# Tuning a nanobody against a Toprim domain protein

The target is a Toprim domain-containing protein from Candidatus Thermoplasmatota, and the sequence used here may cover just one domain of it. The binding site combines several helices with adjoining loops, offering hydrophobic side chains, exposed backbone and charged residues.

Target sequence: MERQELLEALGKGLREVDAVVVEGARDEEALRSLFPWVNVVRLNTGRDMVSLAEELSSLYARILVLTDFDRKGRILGRRLSHLLRSMGVAVDDALRREFASLGLVHVEELPAVIERITTQ

Starting nanobody: EVQLQASGGGLVQPGGSLRLSCAASGITVGRNVMSWYRQAPGKQREVVATIALYGITYYQDSVEGRFTISRDMAKNTVYLQMNSLKPEDTAVYFCNALDVFSGFKQYWGQGTQVTVSS

In silico complex, binder last:
């Protein structure tokens, strides 16, 4: 019950964004394992961040920036979010905070974190 | 009825320390994500520190290394230890509880004023 309710709440938030930006392939795999419909874009593809932000702003109006919650991931996320906002994209900080609130440090850990907090 | 009672604010000189307390009733601090927010005059309320369900902590960059969030399960209380205070830390500080299992419902306490001035 708790697991289903949590996944439904996160999924509802995810349906309200046009894309989710994660750092790498393992993050994408983790997110899609729970929410296979989500449009995921990877940050770590060798492209510079300005060029990526320009492409995203031409395609999407509302984006979740879901980089890791350690110091490096927060710095990356803030930089990308700043660029996206300067280009007119709505960045969903509230949804990012919901993922953080689960005790999530690395996005690739999401399935394991959900199991841990919903298991008696 | 959920109540979050914040206390411990006051006037302090730059470089000083304060410890804020948030006594909770109607929820358990160990089953909610607990945060401290602050709001300076003319600014938006911003998150300062968070302690998640299994004790993982997050800090705003401007306070990391100076502020420490903690909780006492037996007293059902959350703390914010604020060291090396600066004038820019002046704000009303609010305690927040987030229930991740109820669609991320939030509960807010009344604020406590922190003023850092010489």
């Amino acid at each position: 019950m708790e697991r289903q309710e949590l996944l439904e709440a996160l999924g509802k938030g995810l349906r309200e964004v046009d894309a989710v930006v994660v750092e790498g392939a393992r993050d994408e795999e983790a997110l899609r394992s729970l929410f296979p419909w989500v449009n995921v874009v990877r940050l770590n593809t060798g492209r510079d961040m300005v060029s990526l932000a320009e492409e995203l702003s031409s395609l999407y109006a509302r984006i979740l920036v879901l980089t890791d919650f350690d110091r490096k991931g927060r710095i990356l996320g803030r930089r990308l979010s700043h660029l996206l906002r300067s280009m007119g994209v709505a960045v969903d900080d509230a949804l990012r905070r919901e993922f953080a609130s689960l005790g999530l440090v690395h996005v690739e850990e999401l399935p394991a974190v959900i199991e841990r907090i919903t298991t008696q | 009825e959920v109540q979050l009672q914040a206390s411990g604010g006051g006037l302090v000189q730059p470089g000083g320390s304060l410890r804020l307390s948030c006594a909770a009733s109607g929820i358990t601090v160990g089953r909610n994500v607990m945060s401290w927010y602050r709001q300076a005059p003319g600014k938006q309320r911003e998150v300062v520190a968070t302690i998640a369900l299994y004790g993982i902590t997050y800090y705003q960059d401007s306070v990391e290394g100076r502020f420490t969030i903690s909780r006492d399960m037996a007293k059902n209380t959350v703390y914010l230890q604020m060291n090396s205070l600066k004038p820019e830390d002046t704000a009303v500080y609010f305690c927040n509880a987030l229930d991740v299992f109820s669609g991320f419902k939030q509960y807010w306490g009344q604020g406590t004023q922190v003023t850092v001035s010489s």

Every structure and binding outcome here is computed, and nothing has been measured. Residues are numbered sequentially along each chain, without an antibody numbering scheme.

At the start, the nanobody's CDR3 lies against the target's N-terminal helix and L102. CDR2 reaches from target A100–V105 to R116 and I117, CDR1 touches target S101, and the framework forms salt bridges with target R74 and R78. Each variant is compared with the reference, meaning the best design so far.

## 1. I56→T

The mutation I56→T in CDR2 is predicted to weaken binding. The isoleucine rests against target G103 and V105, while the threonine variant cannot be placed reliably on the target. Threonine keeps the branched shape but is smaller and more polar, so lost hydrophobic contact may matter in this setting. I56 stays.

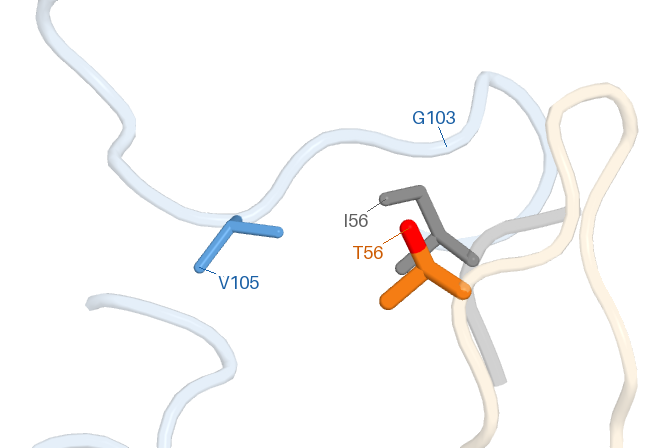
Binder I56→T beside target G103 and V105, with the old side chain gray, the new one orange and target residues blue. Dashes in these pictures mark polar contacts in a single prediction; the discussion ignores those that don't recur across predictions.

## 2. Y54→T

With Y54→T in CDR2, predicted affinity rises. The tyrosine lies against target R116 and I117 and hydrogen-bonds to the R116 backbone. Threonine only grazes these residues and target L102 and G103. Lost contacts do not explain a gain, though a smaller side chain may let the loop settle more comfortably. This variant becomes the reference.

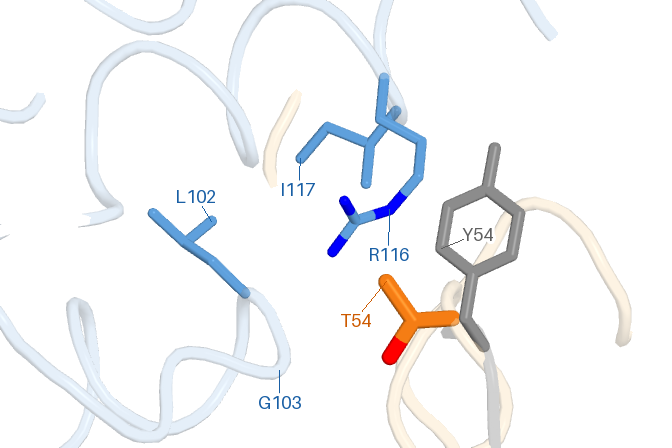
Binder Y54→T with target L102, G103, R116 and I117.

## 3. F104→L

F104→L in CDR3 comes out far behind in the prediction. The phenylalanine sits among target L6, A9, L10 and E98, a largely nonpolar patch between helices. With leucine, no dependable binding arrangement emerges. Leucine is also hydrophobic, so the ring's size and flat shape probably matter. The reference keeps F104.

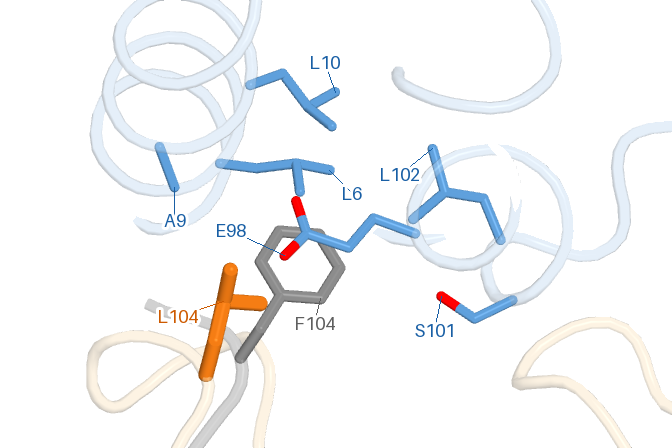
Binder F104→L, laid onto the earlier design's pose, with target L6, A9, L10, E98 and L102.

## 4. R31→T

Predicted affinity falls with R31→T in CDR1. The arginine forms a salt bridge with target E2, whereas threonine makes no consistent contact. A plausible reading is that the charge pair is lost with nothing to compensate. The mutation is dropped.

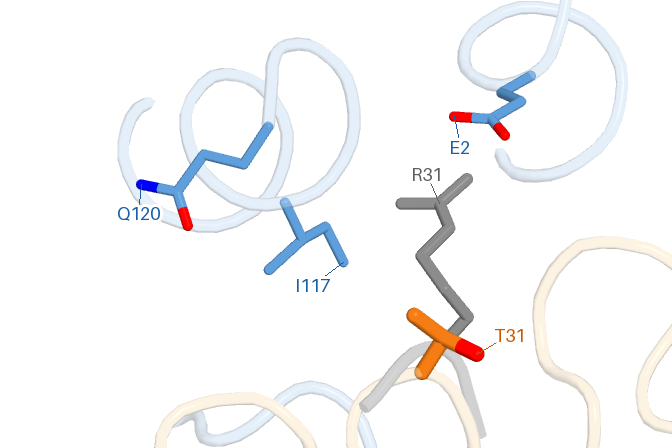
Binder R31→T near target E2, I117 and Q120.

## 5. F104→I

The CDR3 mutation F104→I is predicted to weaken binding sharply. The ring's contacts with target L6, A9, L10 and E98 give way to an uncertain placement of the whole nanobody. Isoleucine branches closer to the backbone than leucine does, but neither seems able to fill the ring's space. The reference is unchanged.

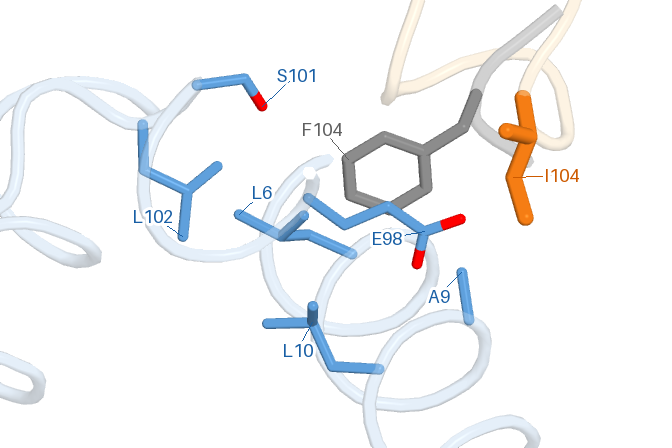
Binder F104→I, superimposed on the earlier design's pose, among target L6, A9, L10 and E98.

## 6. L53→K

When CDR2 takes L53→K, the modelled interface deteriorates badly. Leucine makes a nonpolar contact with target I117, and the lysine variant finds no convincing position. Bringing a charge against a hydrophobic surface probably costs hydration without supplying a good partner. L53 is retained.

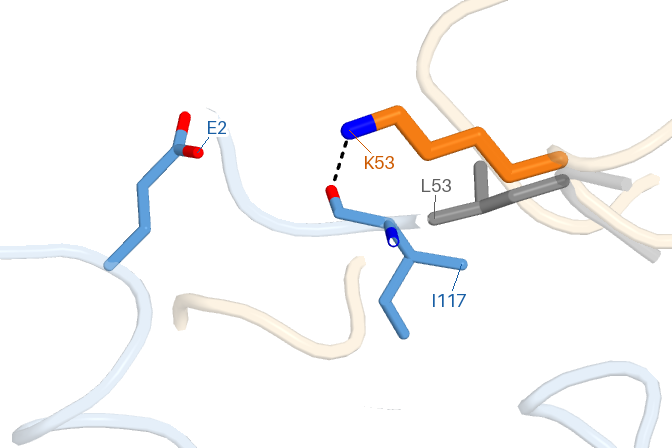
Binder L53→K near target E2 and I117.

## 7. R31→P

The CDR1 variant R31→P is predicted to bind more tightly. Like threonine, proline gives up the salt bridge to target E2 and has no lasting contact of its own. This time, however, contacts appear in CDR2: binder A52 meets target S101, while binder L53 forms a backbone-to-backbone hydrogen bond with S101 and leans on target L102.

Proline restricts the backbone, so it may shape CDR1 in a way that helps the neighbouring loop seat itself, outweighing the lost charge pair. P31 joins T54 in the reference.

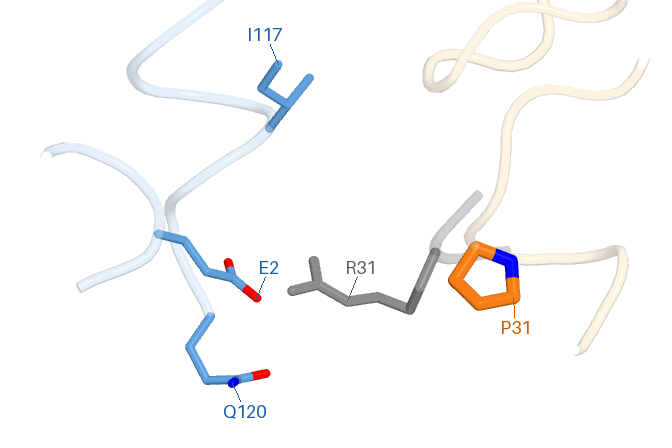
Binder R31→P with target E2, I117 and Q120.

## 8. T54→F

Predicted affinity drops steeply with T54→F in CDR2. Threonine now rests on target G103, whereas phenylalanine reaches to target R116 and I117, as the original tyrosine did. Binder F101 also loses contact with target T118. Both aromatic residues trail threonine here, suggesting that a ring at this position disturbs the fit elsewhere. T54 stays.

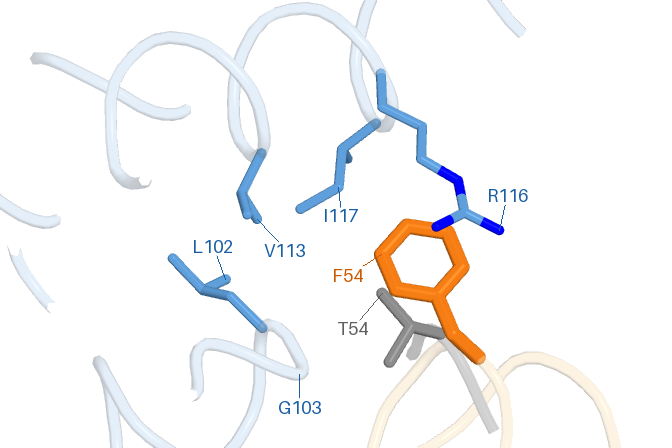
Binder T54→F with target G103, R116 and I117.

## 9. Y58→I and F101→Y

Together, Y58→I in CDR2 and F101→Y in CDR3 are predicted to weaken binding greatly. Isoleucine preserves the contact with target A100 but, lacking a hydroxyl, loses the hydrogen bond to the backbone of target L104. At binder position 101, tyrosine touches target M1 instead of E2 and T118. Either change could be costly, and this variant cannot separate them. Neither is kept.

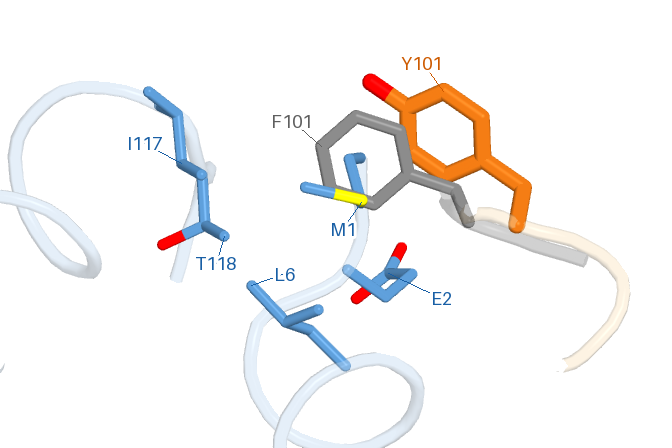
Binder F101→Y with target M1, E2 and T118.

## 10. V33→T

The modelled interface improves with V33→T in CDR1. Threonine has nearly the shape of valine and preserves its contact with target S101, while adding a hydrogen bond to that residue's backbone. This likely explains the gain, although the surroundings shift too.

Binder L98 and V100 now touch target S101, and binder I56 touches target V105. Meanwhile, binder A52 and L53 lose their respective contact and backbone bond with S101, and binder T54 loses its contact with target G103. T33 is carried forward.

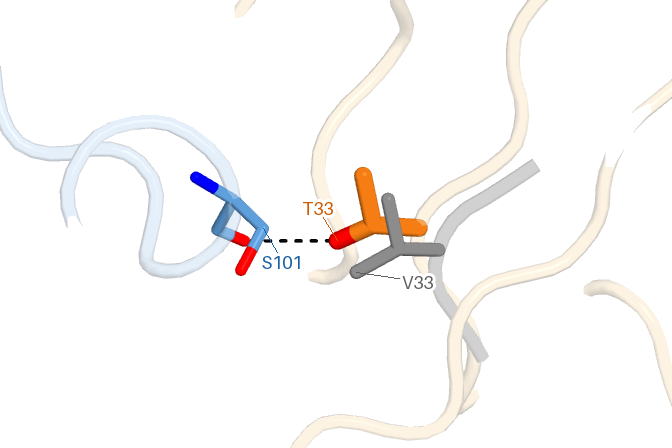
Binder V33→T beside target S101.

## 11. F104→W

F104→W in CDR3 is predicted to bind much more weakly. Tryptophan keeps the contacts with target L6, A9, L10 and E98 and adds hydrogen bonds to the E98 backbone and target S101, but loses target L102. Elsewhere, binder L53 gains target I117, and binder L98 parts from target S101. The larger ring may fit the patch poorly, at a cost its hydrogen bonds cannot repay. F104 remains.

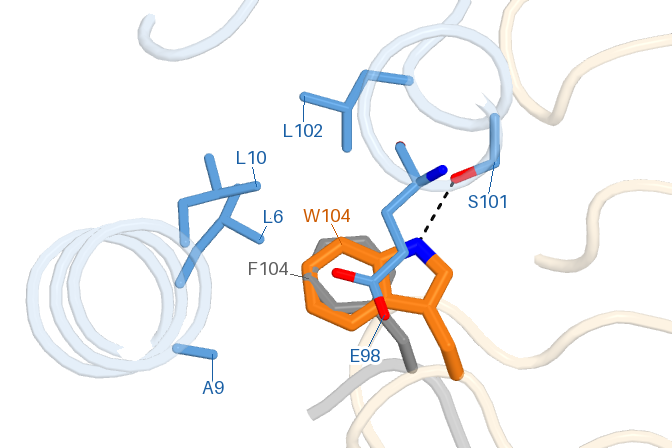
Binder F104→W among target L6, A9, L10, E98, S101 and L102.

## 12. F104→L

Tried again with P31 and T33 in place, F104→L lowers predicted affinity severely. Phenylalanine spans target L6, A9, L10, E98 and L102, while leucine again leaves the complex poorly defined. The changes in CDR1 apparently do not reduce the dependence on this CDR3 ring, which stays.

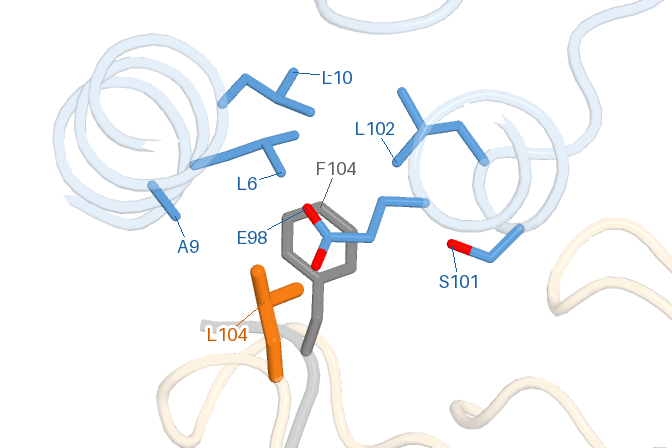
Binder F104→L, overlaid on the earlier design's pose, with target L6, A9, L10, E98 and L102.

## 13. F101→I

The CDR3 variant F101→I comes out a long way behind in the prediction. Phenylalanine bridges target E2 and I117, near opposite ends of the chain, but isoleucine touches only target M1. Binder V100 also picks up M1 and loses target S101, and binder L53 loses target L102. The shift to M1 echoes the tyrosine variant, suggesting that phenylalanine is particularly suited to holding the loop here. The mutation is discarded.

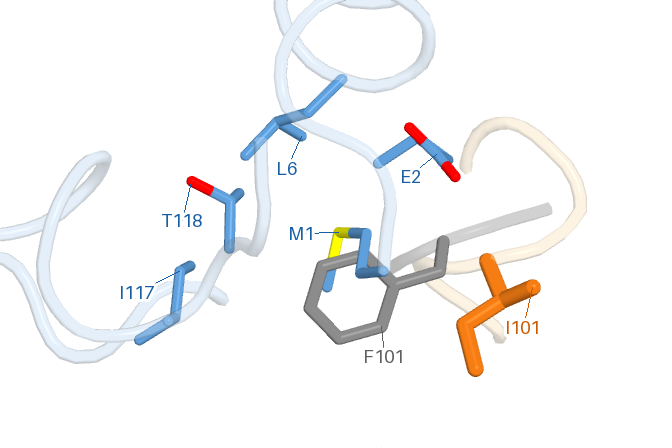
Binder F101→I with target M1, E2 and I117.

## 14. I56→T and D99→N

Pairing I56→T in CDR2 with D99→N in CDR3 is predicted to strengthen binding. Threonine only brushes target G103 and V105, where isoleucine made firmer contact. Binder position 99 has no persistent target contact before or after, so the contacts leave the gain unexplained.

Removing a negative charge might help near acidic target residues such as E2 and E98. However, I56→T was tested alone only in the starting design, and other positions have since changed, so neither mutation can take the credit. Both enter the reference.

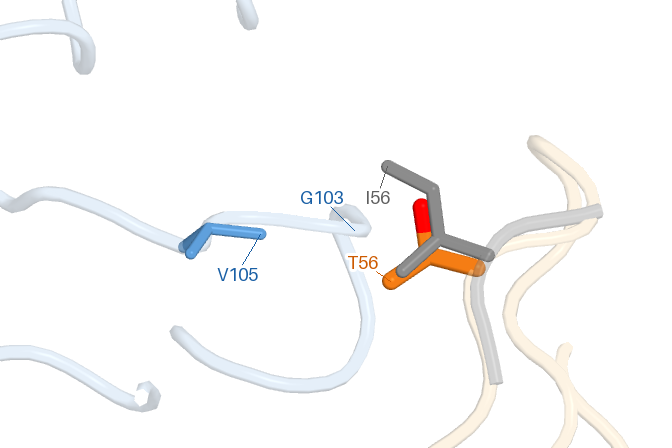
Binder I56→T beside target G103 and V105.

## 15. F101→M and F104→Y

Predicted affinity falls heavily when F101→M and F104→Y are combined in CDR3. In the reference, binder F101 meets target E2 and I117, and binder F104 occupies the patch around target L6, L10 and L102. The variant has no trustworthy bound arrangement. Methionine replaces a rigid ring with a flexible chain, and tyrosine brings a hydroxyl to a mostly nonpolar site. Either or both may be responsible, and both phenylalanines stay.

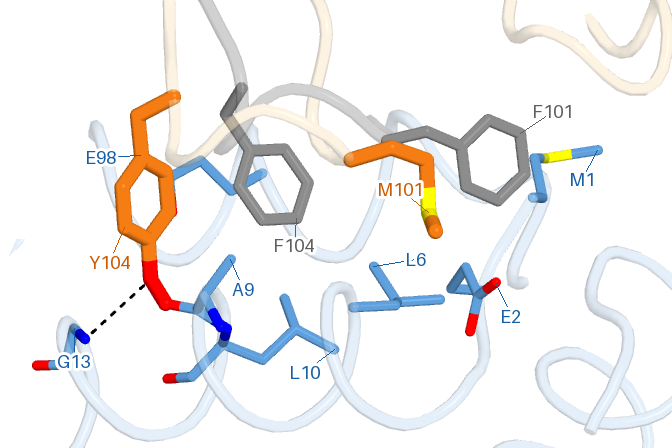
Binder F101→M and F104→Y with target E2, L6, A9, L10 and E98.

## 16. T33→D

T33→D in CDR1 comes out behind in the prediction. Aspartate still touches target S101 and gains a salt bridge with target R97, but loses the hydrogen bond to the S101 backbone. Binder S35 also bonds to R97, and binder A52 and L53 regain their links to S101. In exchange, binder Y58 loses target G103 and binder L98 loses S101.

Burying a carboxylate may cost more than the salt bridge returns, and neither aspartate nor valine offers threonine's hydrogen-bond donor. T33 is retained.

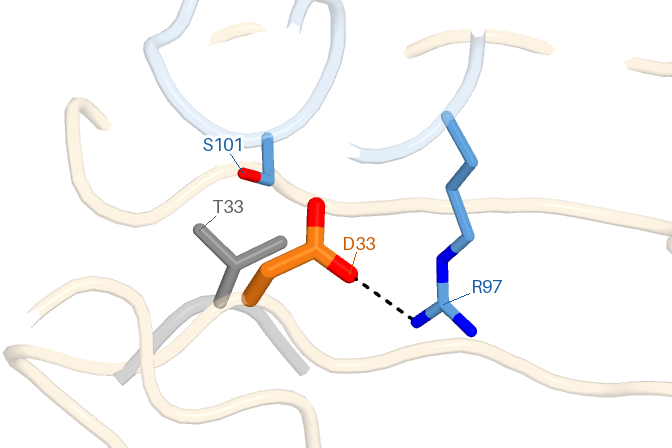
Binder T33→D with target R97 and S101.

## What this target wants from a binder

The best design overall is variant 14, carrying R31→P, V33→T, Y54→T, I56→T and D99→N. Its interface is modelled with confidence, and its predicted binding is far stronger than that of the starting nanobody.

Final nanobody: EVQLQASGGGLVQPGGSLRLSCAASGITVGPNTMSWYRQAPGKQREVVATIALTGTTYYQDSVEGRFTISRDMAKNTVYLQMNSLKPEDTAVYFCNALNVFSGFKQYWGQGTQVTVSS

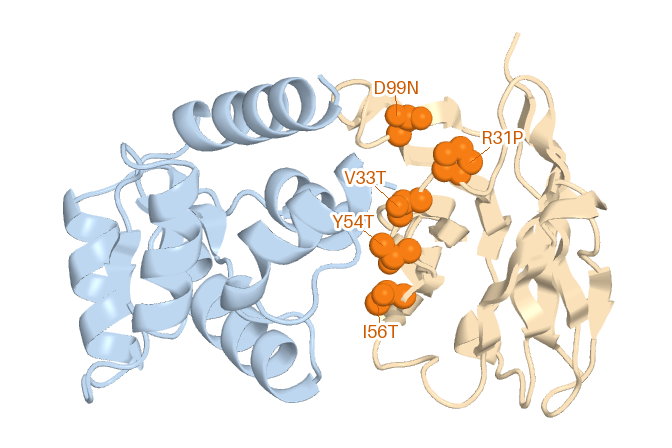
The final complex, with the target pale blue, the binder pale orange and side chains that differ from the start as orange spheres.

Above all, the predictions favor phenylalanine at binder position 104, against target L6, A9, L10, E98 and L102, and at binder position 101, against target E2 and I117. Every variant replacing either ring falls far behind.

Around target S101 and L102, they favor a small, neutral hydrogen-bond donor at binder position 33 and a hydrophobic residue at 53, with binder L98 and V100 alongside. Binder Y58 lies against target F69, A100 and G103 and bonds to the backbone of target A100 and L104, though it was never changed alone. The framework contacts are untested: binder Y37 and V47 meet target R97, D61 pairs with target R74 and R78, and E64 pairs with R74.

At the edges, the predictions favor proline at binder position 31 and the compact threonine at 54, while T56 and N99 are supported only as a pair. They argue against a ring at 54, lysine at 53 and aspartate at 33. On this surface, an added hydrogen bond or salt bridge appears worthwhile only when the side chain making it also fits.